Spx from Bacillota: what a nanobody needs at the chain-end glutamate

The last glutamate of the target, one residue before the end of the chain, puts a negative charge at the rim of a mostly oily surface. The target is the regulatory protein Spx, a transcription regulator that acts through RNA polymerase. Around that glutamate lie small alanines, a few leucines, a phenylalanine and the chain's first methionine. What should a nanobody place against such a surface? Structures and outcomes here are all computed; nothing has been measured.

Target sequence: MNFLFVEYPKCSTCQKAKKWLDAHGVSYDSRSIVEQNPSAAELKEWVARSGLPLKRFFNTSGRKYQALGLKDRLPQMSEAEQLELLATDGMLVKRPLLVGSGLVLAGFREKEWEAALEG

Starting nanobody: EVQLVESGGGLVQAGGSLRLSCAASGSPYYSINRRWYRQAPGKQRELVASIRFNGRIEYVDSVKGRFTISRDNAENTLYLQMNSLKPEDTAVYYCWDVIYRGGRQEYWGQGTQVTVSS

Folding the sequences together gives this model.
């Protein structure tokens, strides 16, 4: 089974997640969250597949998130507007993402990834 | 809703073979981890064989070299080929599947009886 690993290569959390995937023998293709940022349609599908709230897909600790005041703005936006916003800039998107046919994980949380993949 | 249905069980003489099937229906996605369990009368359910997301296959020691787990992704079906069967392999065999979607959800089949006569 082959996964899509959506990452920012300079991010230490993405680097830790990649080492974790390699150590667990997970097969994946890498995709730059900046150079090949997710589209609104991709994000809509991934959010639905993940079973996670849309908020989990925002990089809430990121400079652009904070500069745009998104903590106060997001509650006033529809899901469609939020998805379109995420699609404007990959730096707004939570990383890493692990995308498979039966599984989408947002952000590296080792216990969560172990529970999802080790099962 | 995912539904798992086992088939292929039955009565067989010691030394014989059976092939179990587990068909998955009601879901548009593939399970990442798949397993066979068995439960003999009066005993706890035990893992028999597993096939993982990374292709790793594991067996309980008592069936190693005799049983083979495999899958057909196009048909969404899990198999257990059981060769050189022994009376101690007598049990109800269950397939098992897990889906992680905001949380862990396990699915079990209803089981298929395997009886190995001496």
């Amino acid at each position: 089974m082959n996964f899509l690993f959506v990452e920012y290569p300079k991010c230490s959390t993405c680097q830790k997640a990649k080492k974790w995937l390699d150590a667990h023998g997970v097969s994946y293709d890498s995709r730059s969250i900046v150079e090949q940022n997710p589209s609104a349609a991709e994000l809509k599908e991934w959010v639905a597949r993940s079973g996670l709230p849309l908020k989990r897909f925002f990089n809430t600790s990121g400079r652009k998130y904070q500069a745009l005041g998104l903590k106060d703005r997001l509650p006033q936006m529809s899901e469609a507007e939020q998805l379109e916003l995420l699609a404007t800039d990959g730096m707004l998107v939570k990383r890493p993402l692990l995308v498979g046919s039966g599984l989408v994980l947002a952000g590296f949380r080792e216990k969560e990834w172990e529970a999802a993949l080790e099962g | 809703e995912v539904q798992l249905v086992e088939s292929g069980g039955g009565l067989v003489q010691a030394g014989g073979s059976l092939r179990l099937s587990c068909a998955a229906s009601g879901s548009p996605y593939y399970s990442i981890n798949r397993r066979w369990y068995r439960q003999a009368p009066g005993k706890q359910r035990e893992l028999v064989a597993s096939i993982r997301f990374n292709g790793r296959i594991e067996y309980v020691d008592s069936v190693k070299g005799r049983f083979t787990i495999s899958r057909d992704n196009a048909e969404n079906t899990l198999y257990l080929q059981m060769n050189s069967l022994k009376p101690e392999d007598t049990a109800v065999y269950y397939c098992w599947d897990v889906i992680y979607r905001g949380g862990r959800q396990e699915y079990w089949g209803q089981g298929t009886q395997v009886t190995v006569s001496s």

The starting nanobody has no reliable predicted placement on the target, so its contacts are unknown. It serves as the first parent. A mutant replaces the parent only if it is predicted to rank higher.

1. What if two arginines go at once, Arg35Tyr in the binder's first loop and Arg52Gly in its second? Both remove a positive charge, and neither arginine has a known contact in the parent. Result: the mutant is predicted to rank lower, and the parent stays. It has no dependable placement either, so no contact explains the drop.

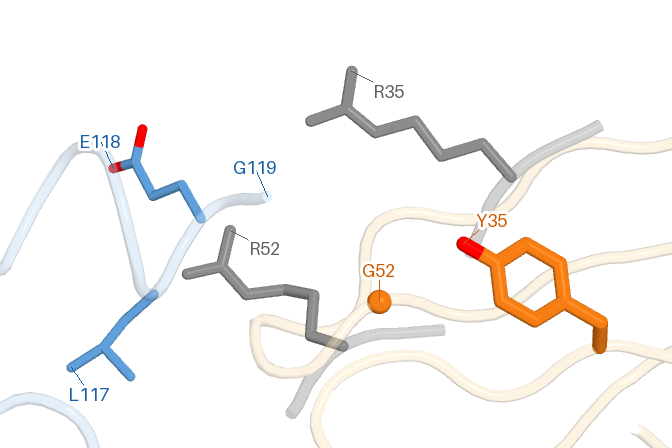
Close-up of Arg52Gly and Arg35Tyr, with the old side chains in gray, the new ones in orange and the target's Leu117, Glu118 and Gly119 in blue. Dashes in these pictures mark polar contacts in a single prediction; the text follows the consensus of the predictions, so the two can differ.

2. Does the binder accept Arg52His in the second loop together with Tyr100Pro in the third? The first swap trades a long basic side chain for a shorter one, and the second removes an aromatic ring. What the old residues touch is still unknown. Result: this mutant also ranks lower by prediction, and the parent is kept. With no trustworthy pose before or after, the cause stays open.

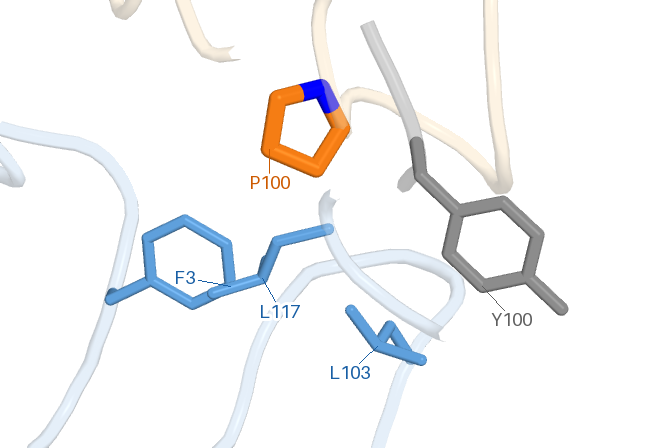
Tyr100Pro in close-up, the old binder laid onto the new pose, with the target's Phe3, Leu103 and Leu117.

3. Can the first loop take Ile32Val, a slightly smaller oily residue, alongside Asn33Met, which turns a polar side chain oily? The parent again offers no reliable contacts for either position. Result: the predicted rank is lower, and the parent remains. The mutant's placement is uncertain too, so the contacts cannot say why.

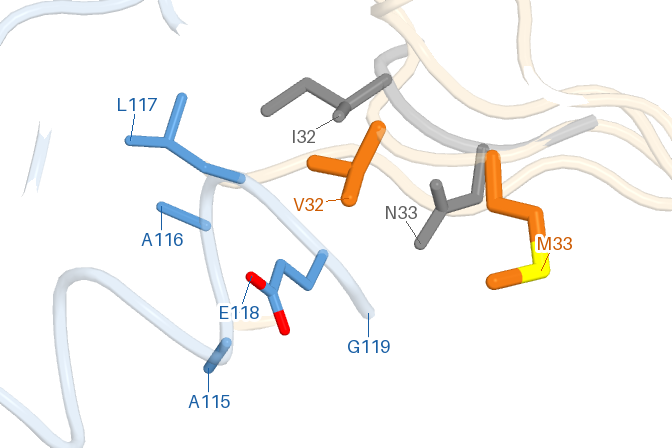
Ile32Val and Asn33Met in close-up, the old binder laid onto the new pose, with the target's Ala115, Ala116, Leu117, Glu118 and Gly119.

4. What do Tyr30Pro and Ile32Leu in the first loop do when joined by Phe53Tyr in the second? The old residues have no known contacts. Result: the mutant is predicted to rank far higher and becomes the new parent. It now has a reliable placement. Pro30 lies against the target's Ser101 and Gly102, and Leu32 against Met1 and Leu103. Tyr53 rests on Phe3 and Leu117, while its backbone hydrogen-bonds to the backbone of Met1. Oily and aromatic side chains probably suit this oily surface, though the three swaps cannot be ranked against one another.

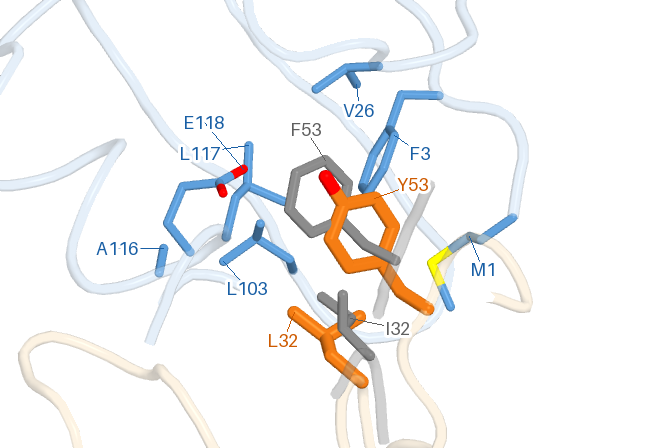
Phe53Tyr and Ile32Leu in close-up, with the target's Met1, Phe3, Val26, Leu103, Ala116, Leu117 and Glu118.

5. Is a bigger ring at one position and a smaller one at another a fair trade? The swaps are Tyr53Trp and Tyr100His. In the parent, Tyr53 has the Met1, Phe3 and Leu117 contacts just described, and Tyr100 in the third loop covers Leu103, Leu105, Glu112, Ala115 and Ala116. Result: the prediction is a lower rank, and the parent stays. Trp53 keeps its old contacts, adds Val26, and its side chain hydrogen-bonds to the backbone of Leu117. His100 keeps only Ala116, and Pro30 loses Gly102. The smaller, more polar histidine may cover the oily patch poorly, but the swaps are not separated.

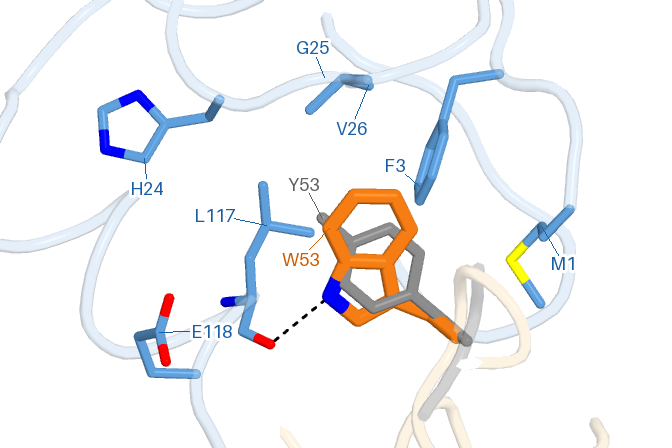
Tyr53Trp in close-up, with the target's Met1, Phe3, His24, Gly25, Val26, Leu117 and Glu118.

6. Would an oily but ringless side chain serve at position 100? Tyr100Leu is paired with its neighbor's swap, Arg101Gln. Tyr100 covers the patch from Leu103 to Ala116, while the Arg101 side chain hydrogen-bonds to the backbone of Ala48 and Arg49 and lies against Gly51. Result: the mutant is expected to rank far lower, so the parent holds. No dependable placement survives. Leucine lacks the aromatic ring and glutamine is shorter and uncharged; either loss, or both, could be to blame.

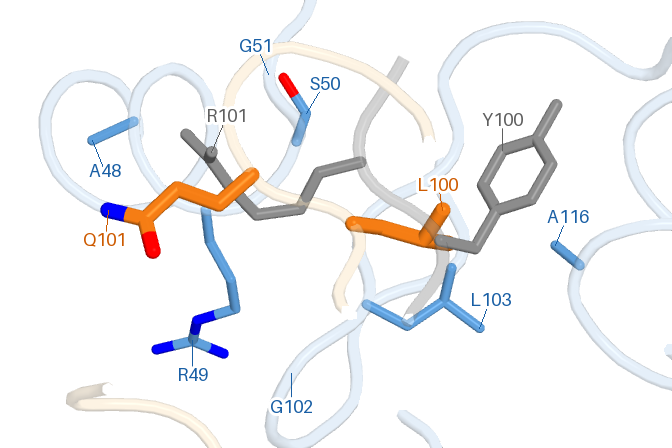
Tyr100Leu and Arg101Gln in close-up, with the target's Ala48, Arg49, Ser50, Gly51, Gly102, Leu103 and Ala116.

7. How much do two contacts at the edges matter? Pro30Ala trims the first loop, where Pro30 rests on Ser101 and Gly102. Arg104Gly trims the third, where the Arg104 side chain hydrogen-bonds to the backbone of Ala115 and lies against Gly119. Result: far lower is the predicted rank, and the parent is unchanged. The placement is no longer reliable. Both new residues are smaller and offer less surface, a possible reason that does not say which swap hurts.

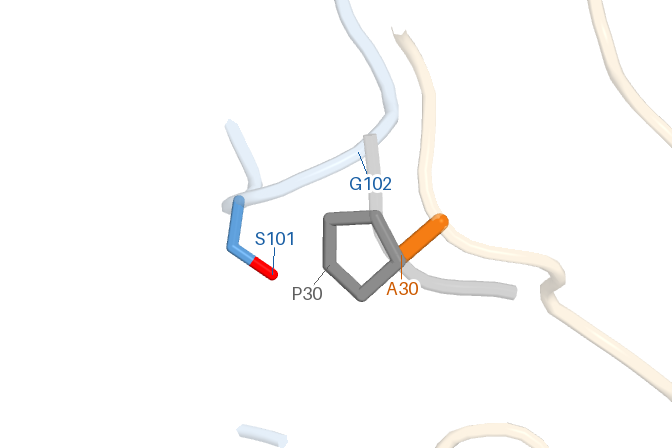
Pro30Ala in close-up, with the target's Ser101 and Gly102.

8. Can three positions change character together, through Tyr29Asp, Asn33Ser and Arg52Val? Tyr29 sits on the target's Arg49, and Asn33 only grazes Leu117 and Gly119. Arg52 forms a salt bridge with Glu118, rests on it, and its side chain hydrogen-bonds to the backbone of Leu117. Result: the model ranks this mutant far lower, and the parent stays. The pose becomes unreliable. Valine cannot pair its charge with Glu118, which may contribute, but the three effects are mixed.

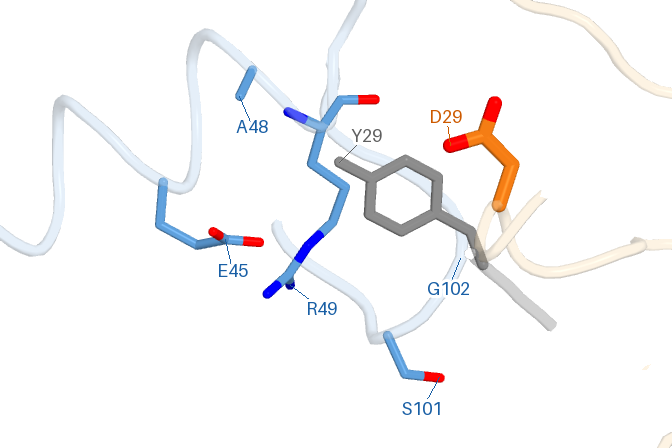
Tyr29Asp in close-up, the mutant laid onto the earlier pose, with the target's Glu45, Ala48, Arg49, Ser101 and Gly102.

9. What if the charge at position 52 is kept but its carrier changes? Arg52Lys comes with Arg104Pro. Arg52 has the Glu118 and Leu117 contacts given above, and Arg104 those with Ala115 and Gly119. Result: the mutant is predicted to rank higher and becomes the parent. Lys52 keeps the salt bridge with Glu118, while Pro104 has no lasting contact with the target. Lysine still carries the positive charge, which fits its acidic partner. Yet contacts are lost overall, so they do not explain the gain.

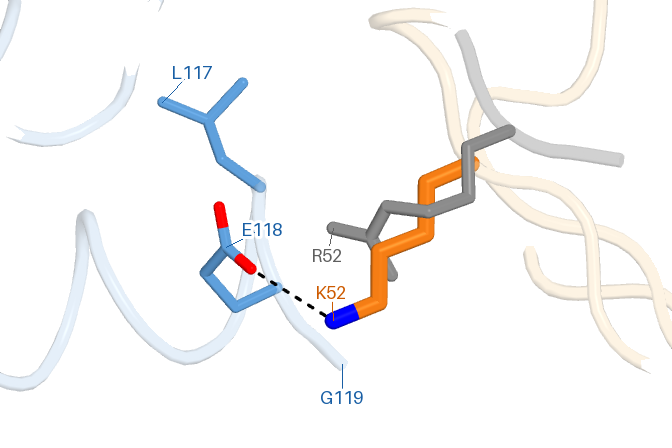
Arg52Lys in close-up, with the target's Leu117, Glu118 and Gly119.

10. Does a larger ring improve on tyrosine at position 100? Tyr100Trp is joined by Pro30Asn. Tyr100 still covers Leu103, Leu105, Glu112, Ala115 and Ala116, and Pro30 still touches Ser101 and Gly102. Result: the rank is far lower by prediction, and the parent remains. The binder shifts. Trp100 merely brushes His24 and Leu117, and Asn30 holds nothing steadily. Asn33 loses its hydrogen bond to the backbone of Gly119, Lys52 its salt bridge, and Tyr53 a hydrogen bond to Glu118. Tryptophan may be too large for the space tyrosine fills, though Pro30Asn could share the blame.

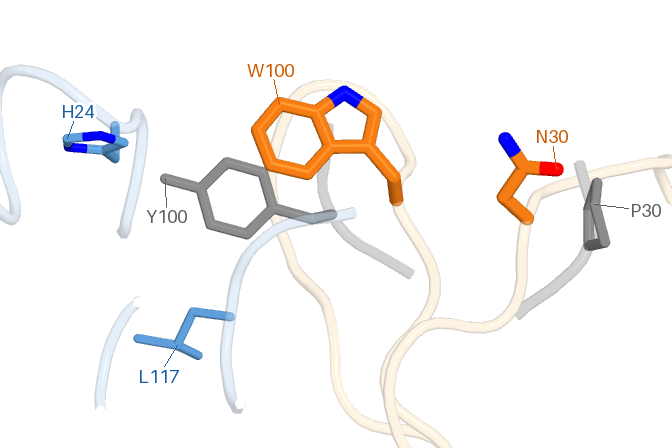
Tyr100Trp and Pro30Asn in close-up, the old binder laid onto the new pose, with the target's His24 and Leu117.

11. Can the second loop do without its side chains? The swaps are Tyr53Gly, Asn54Gly and Arg56Ile. In this parent Tyr53 rests on Val26 and Leu117 and hydrogen-bonds to Glu118, Asn54 has only slight contact with His24 and Gly25, and Arg56 forms a salt bridge with Glu118. Result: the mutant ranks far lower in the prediction, and the parent is kept. No reliable pose is left. Glycine has no side chain to offer and isoleucine has no charge, so lost contact is a likely cause, shared among the three.

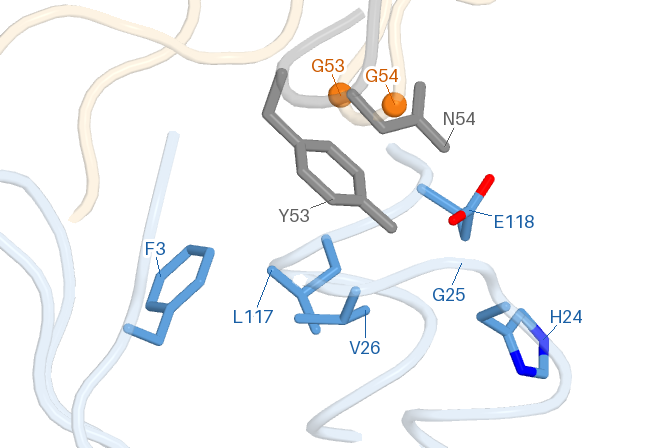
Tyr53Gly and Asn54Gly in close-up, the mutant laid onto the earlier pose, with the target's Phe3, His24, Gly25, Val26, Leu117 and Glu118.

12. What follows from Tyr29Trp, Lys52Arg and Tyr53His, which keep ring, charge and ring in turn? Tyr29 sits on Arg49, Lys52 pairs with Glu118, and Tyr53 touches Val26, Leu117 and Glu118. Result: a far lower rank is predicted, and the parent stands. Trp29 reaches Arg49, Ser101 and Gly102. Arg52 keeps the salt bridge, and its side chain also hydrogen-bonds to the backbone of Glu118. His53 bonds backbone to backbone with Met1, while its side chain rests on Leu117 and hydrogen-bonds to that residue's backbone. Pro30 trades Ser101 and Gly102 for Met1. So many surviving contacts do not account for the fall.

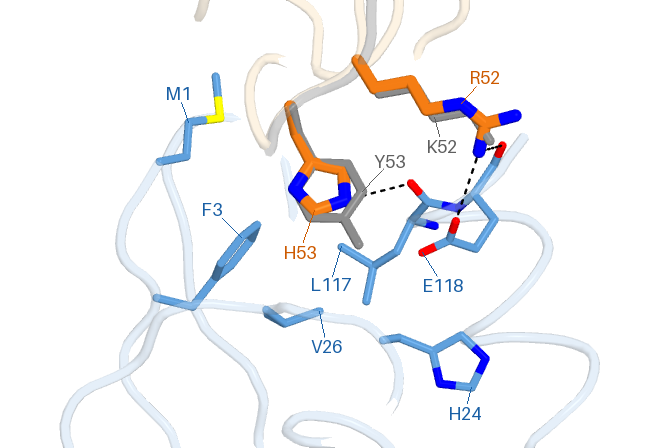
Tyr53His and Lys52Arg in close-up, with the target's Met1, Phe3, His24, Val26, Leu117 and Glu118.

13. Does the hydroxyl of Tyr100 matter? Tyr100Phe removes it but keeps the ring, and Tyr29Arg comes along. Tyr100 covers the Leu103 to Ala116 patch, and Tyr29 sits on Arg49. Result: the mutant is modelled as ranking far lower, leaving the parent in place. The binder shifts, and Phe100 now lies against Gly119. Arg29 finds no steady partner, and Pro30 loses Ser101 and Gly102. The Asn33 side chain gains a hydrogen bond to the backbone of Ala115 but loses the one to Leu117. Arg29 would meet a like charge at Arg49, a plausible cause, so the hydroxyl's share remains unknown.

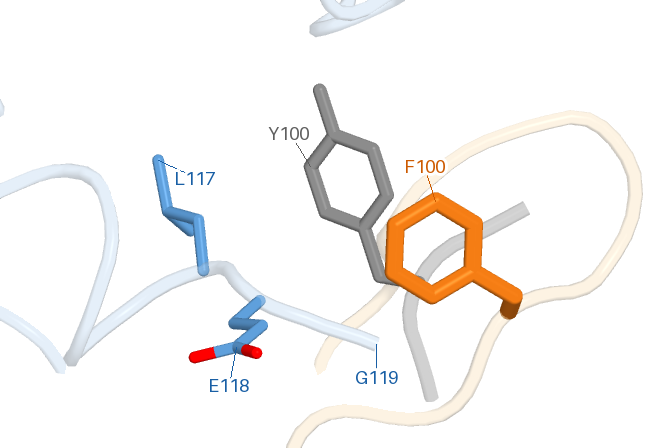
Tyr100Phe in close-up, the old binder laid onto the new pose, with the target's Leu117, Glu118 and Gly119.

14. What if one oily contact gains a ring while another loses its side chain? In Leu32Tyr and Tyr100Gly, the first residue rests on Met1 and Leu103, and the second on the patch from Leu103 to Ala116. Result: far lower again is the predicted rank, and the parent carries on. The placement is not reliable. Glycine leaves the patch uncovered, a likely factor, while the effect of Tyr32 cannot be isolated.

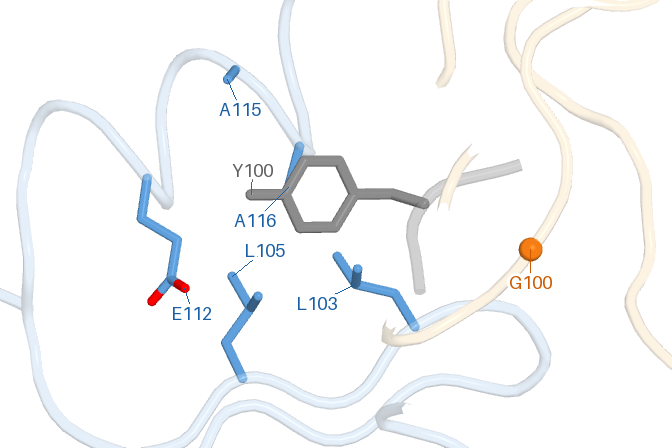
Tyr100Gly in close-up, the mutant laid onto the earlier pose, with the target's Leu103, Leu105, Glu112, Ala115 and Ala116.

15. Can position 100 carry a negative charge? Tyr100Asp is combined with Ser31Gly and Trp96Ile. Ser31 has only a slight contact with Met1, and Trp96 a slight one with Gly119, whereas Tyr100 covers its full patch. Result: the prediction puts the mutant far lower, and the parent is retained. Its pose cannot be trusted. An aspartate would sit among oily residues and near the acidic Glu112, which probably disfavors it, though the other swaps may add to the loss.

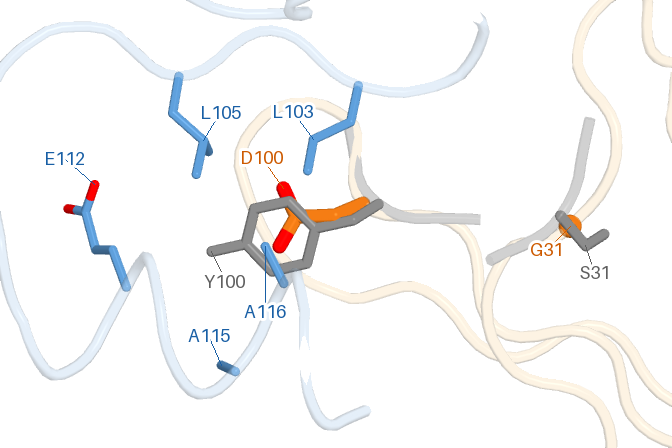
Tyr100Asp and Ser31Gly in close-up, with the target's Leu103, Leu105, Glu112, Ala115 and Ala116.

16. Will plain oily side chains do in the first loop? The swaps are Tyr29Leu, Pro30Val and Asn33Ser. Tyr29 sits on Arg49 and Pro30 on Ser101 and Gly102, while the Asn33 side chain hydrogen-bonds to the backbone of Leu117 and Gly119. Result: this mutant is expected to rank far lower, and the parent stays. The reliable placement is gone. Serine is shorter than asparagine and may not reach the same partners, but three swaps change together.

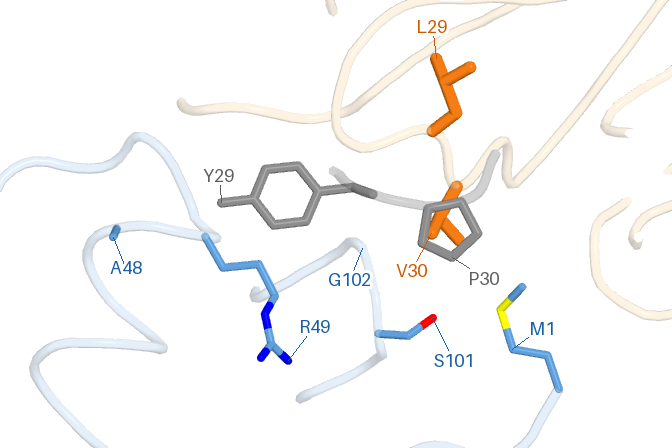
Pro30Val and Tyr29Leu in close-up, with the target's Met1, Ala48, Arg49, Ser101 and Gly102.

17. What if position 33 grows longer instead? Asn33Arg is paired with Val98Phe in the third loop. Asn33 has the Leu117 and Gly119 hydrogen bonds just named, and Val98 only skims Gly119. Result: the mutant is predicted to rank far higher and becomes the parent. The Arg33 side chain hydrogen-bonds to the backbone of Ala115, Ala116 and Glu118 and rests on Gly119. Phe98 lightly meets Ala115 and Ala116. Leu32 gains Ala116 and Tyr53 gains Met1, while Lys52 loses its salt bridge and Tyr53 its contacts with Val26 and Glu118. Arginine's length and several polar groups likely help, but Phe98 may share the credit.

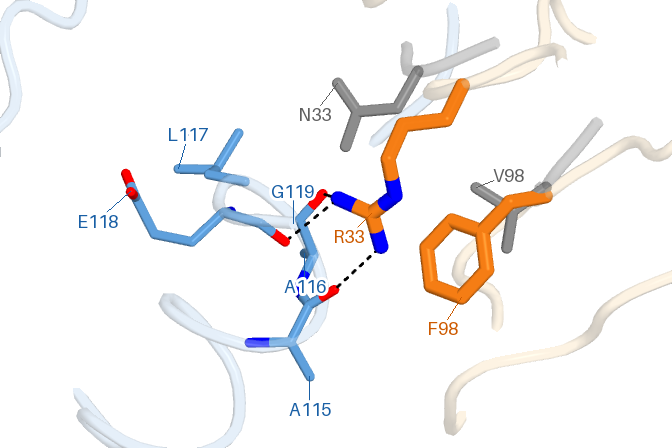
Asn33Arg and Val98Phe in close-up, with the target's Ala115, Ala116, Leu117, Glu118 and Gly119.

18. Does the interface hold if Arg33Gly removes that new side chain while Tyr100Lys puts a charge on the oily patch? Arg33 bonds to the backbone of Ala115, Ala116 and Glu118, and Tyr100 covers Leu103, Leu105, Glu112, Ala115 and Ala116. Result: the predicted rank is far lower, and the parent stays. The binder takes a different pose, in which Gly33 holds nothing steadily and Lys100 just grazes His24 and Leu117. A bare glycine and a charged lysine both suit their places poorly, it seems, and the two effects are not separated.

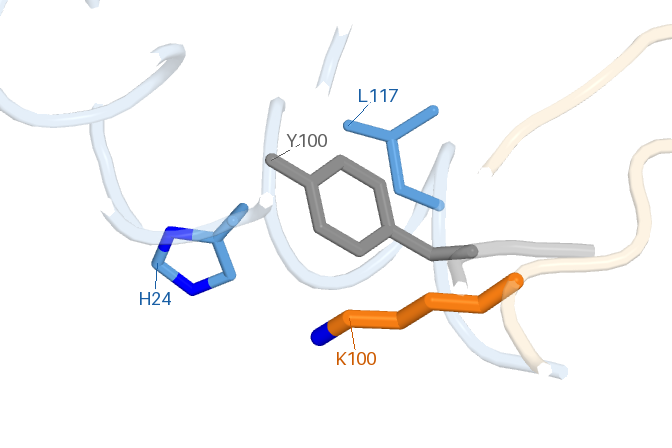
Tyr100Lys in close-up, the old binder laid onto the new pose, with the target's His24 and Leu117.

The best design overall is the mutant with Asn33Arg and Val98Phe, which also carries Tyr30Pro, Ile32Leu, Arg52Lys, Phe53Tyr and Arg104Pro. It is predicted to rank far higher than the starting nanobody, with a confidently modelled interface.

Final nanobody: EVQLVESGGGLVQAGGSLRLSCAASGSPYPSLRRRWYRQAPGKQRELVASIKYNGRIEYVDSVKGRFTISRDNAENTLYLQMNSLKPEDTAVYYCWDFIYRGGPQEYWGQGTQVTVSS

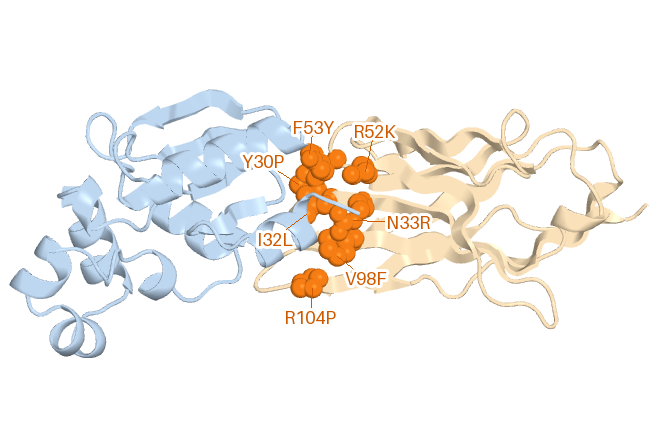
The whole final complex, target in pale blue and binder in pale orange, with the side chains that differ from the start as orange spheres.

What does this target want from a binder? The predictions favor a tyrosine at position 100, over the oily patch of Leu103, Leu105, Ala115 and Ala116 beside Glu112. Every replacement tried there ranks lower, whether smaller, larger, oily or charged, though always alongside another swap. At position 33 they favor a long side chain that can hydrogen-bond to the backbone near the chain's end: arginine comes out best, asparagine serves in earlier parents, and serine and glycine appear only in mutants that fall.

Around these, the predictions favor tyrosine at 29 against Arg49, proline at 30 against Ser101, leucine at 32 against Met1, Leu103 and Ala116, and tyrosine at 53 against Met1, Phe3 and Leu117. Arg101 appears useful for its bonds to the backbone of Ala48 and Arg49, but its only test also changes Tyr100. Gly102 bonds backbone to backbone with Ser50, and the Arg35 side chain bonds to the backbone of Gly119; neither is tested within a reliable pose.

A positive charge at position 52 can pair with Glu118, yet the best design ranks highest without that salt bridge, so it looks helpful rather than essential. Position 104 tolerates proline with no contact at all. The predictions advise against a charge or a bare glycine on the oily patch, a second positive charge facing Arg49, and stripping side chains from the second loop. Nor is adding contacts a safe guide by itself, since one mutant keeps or gains many and still falls far.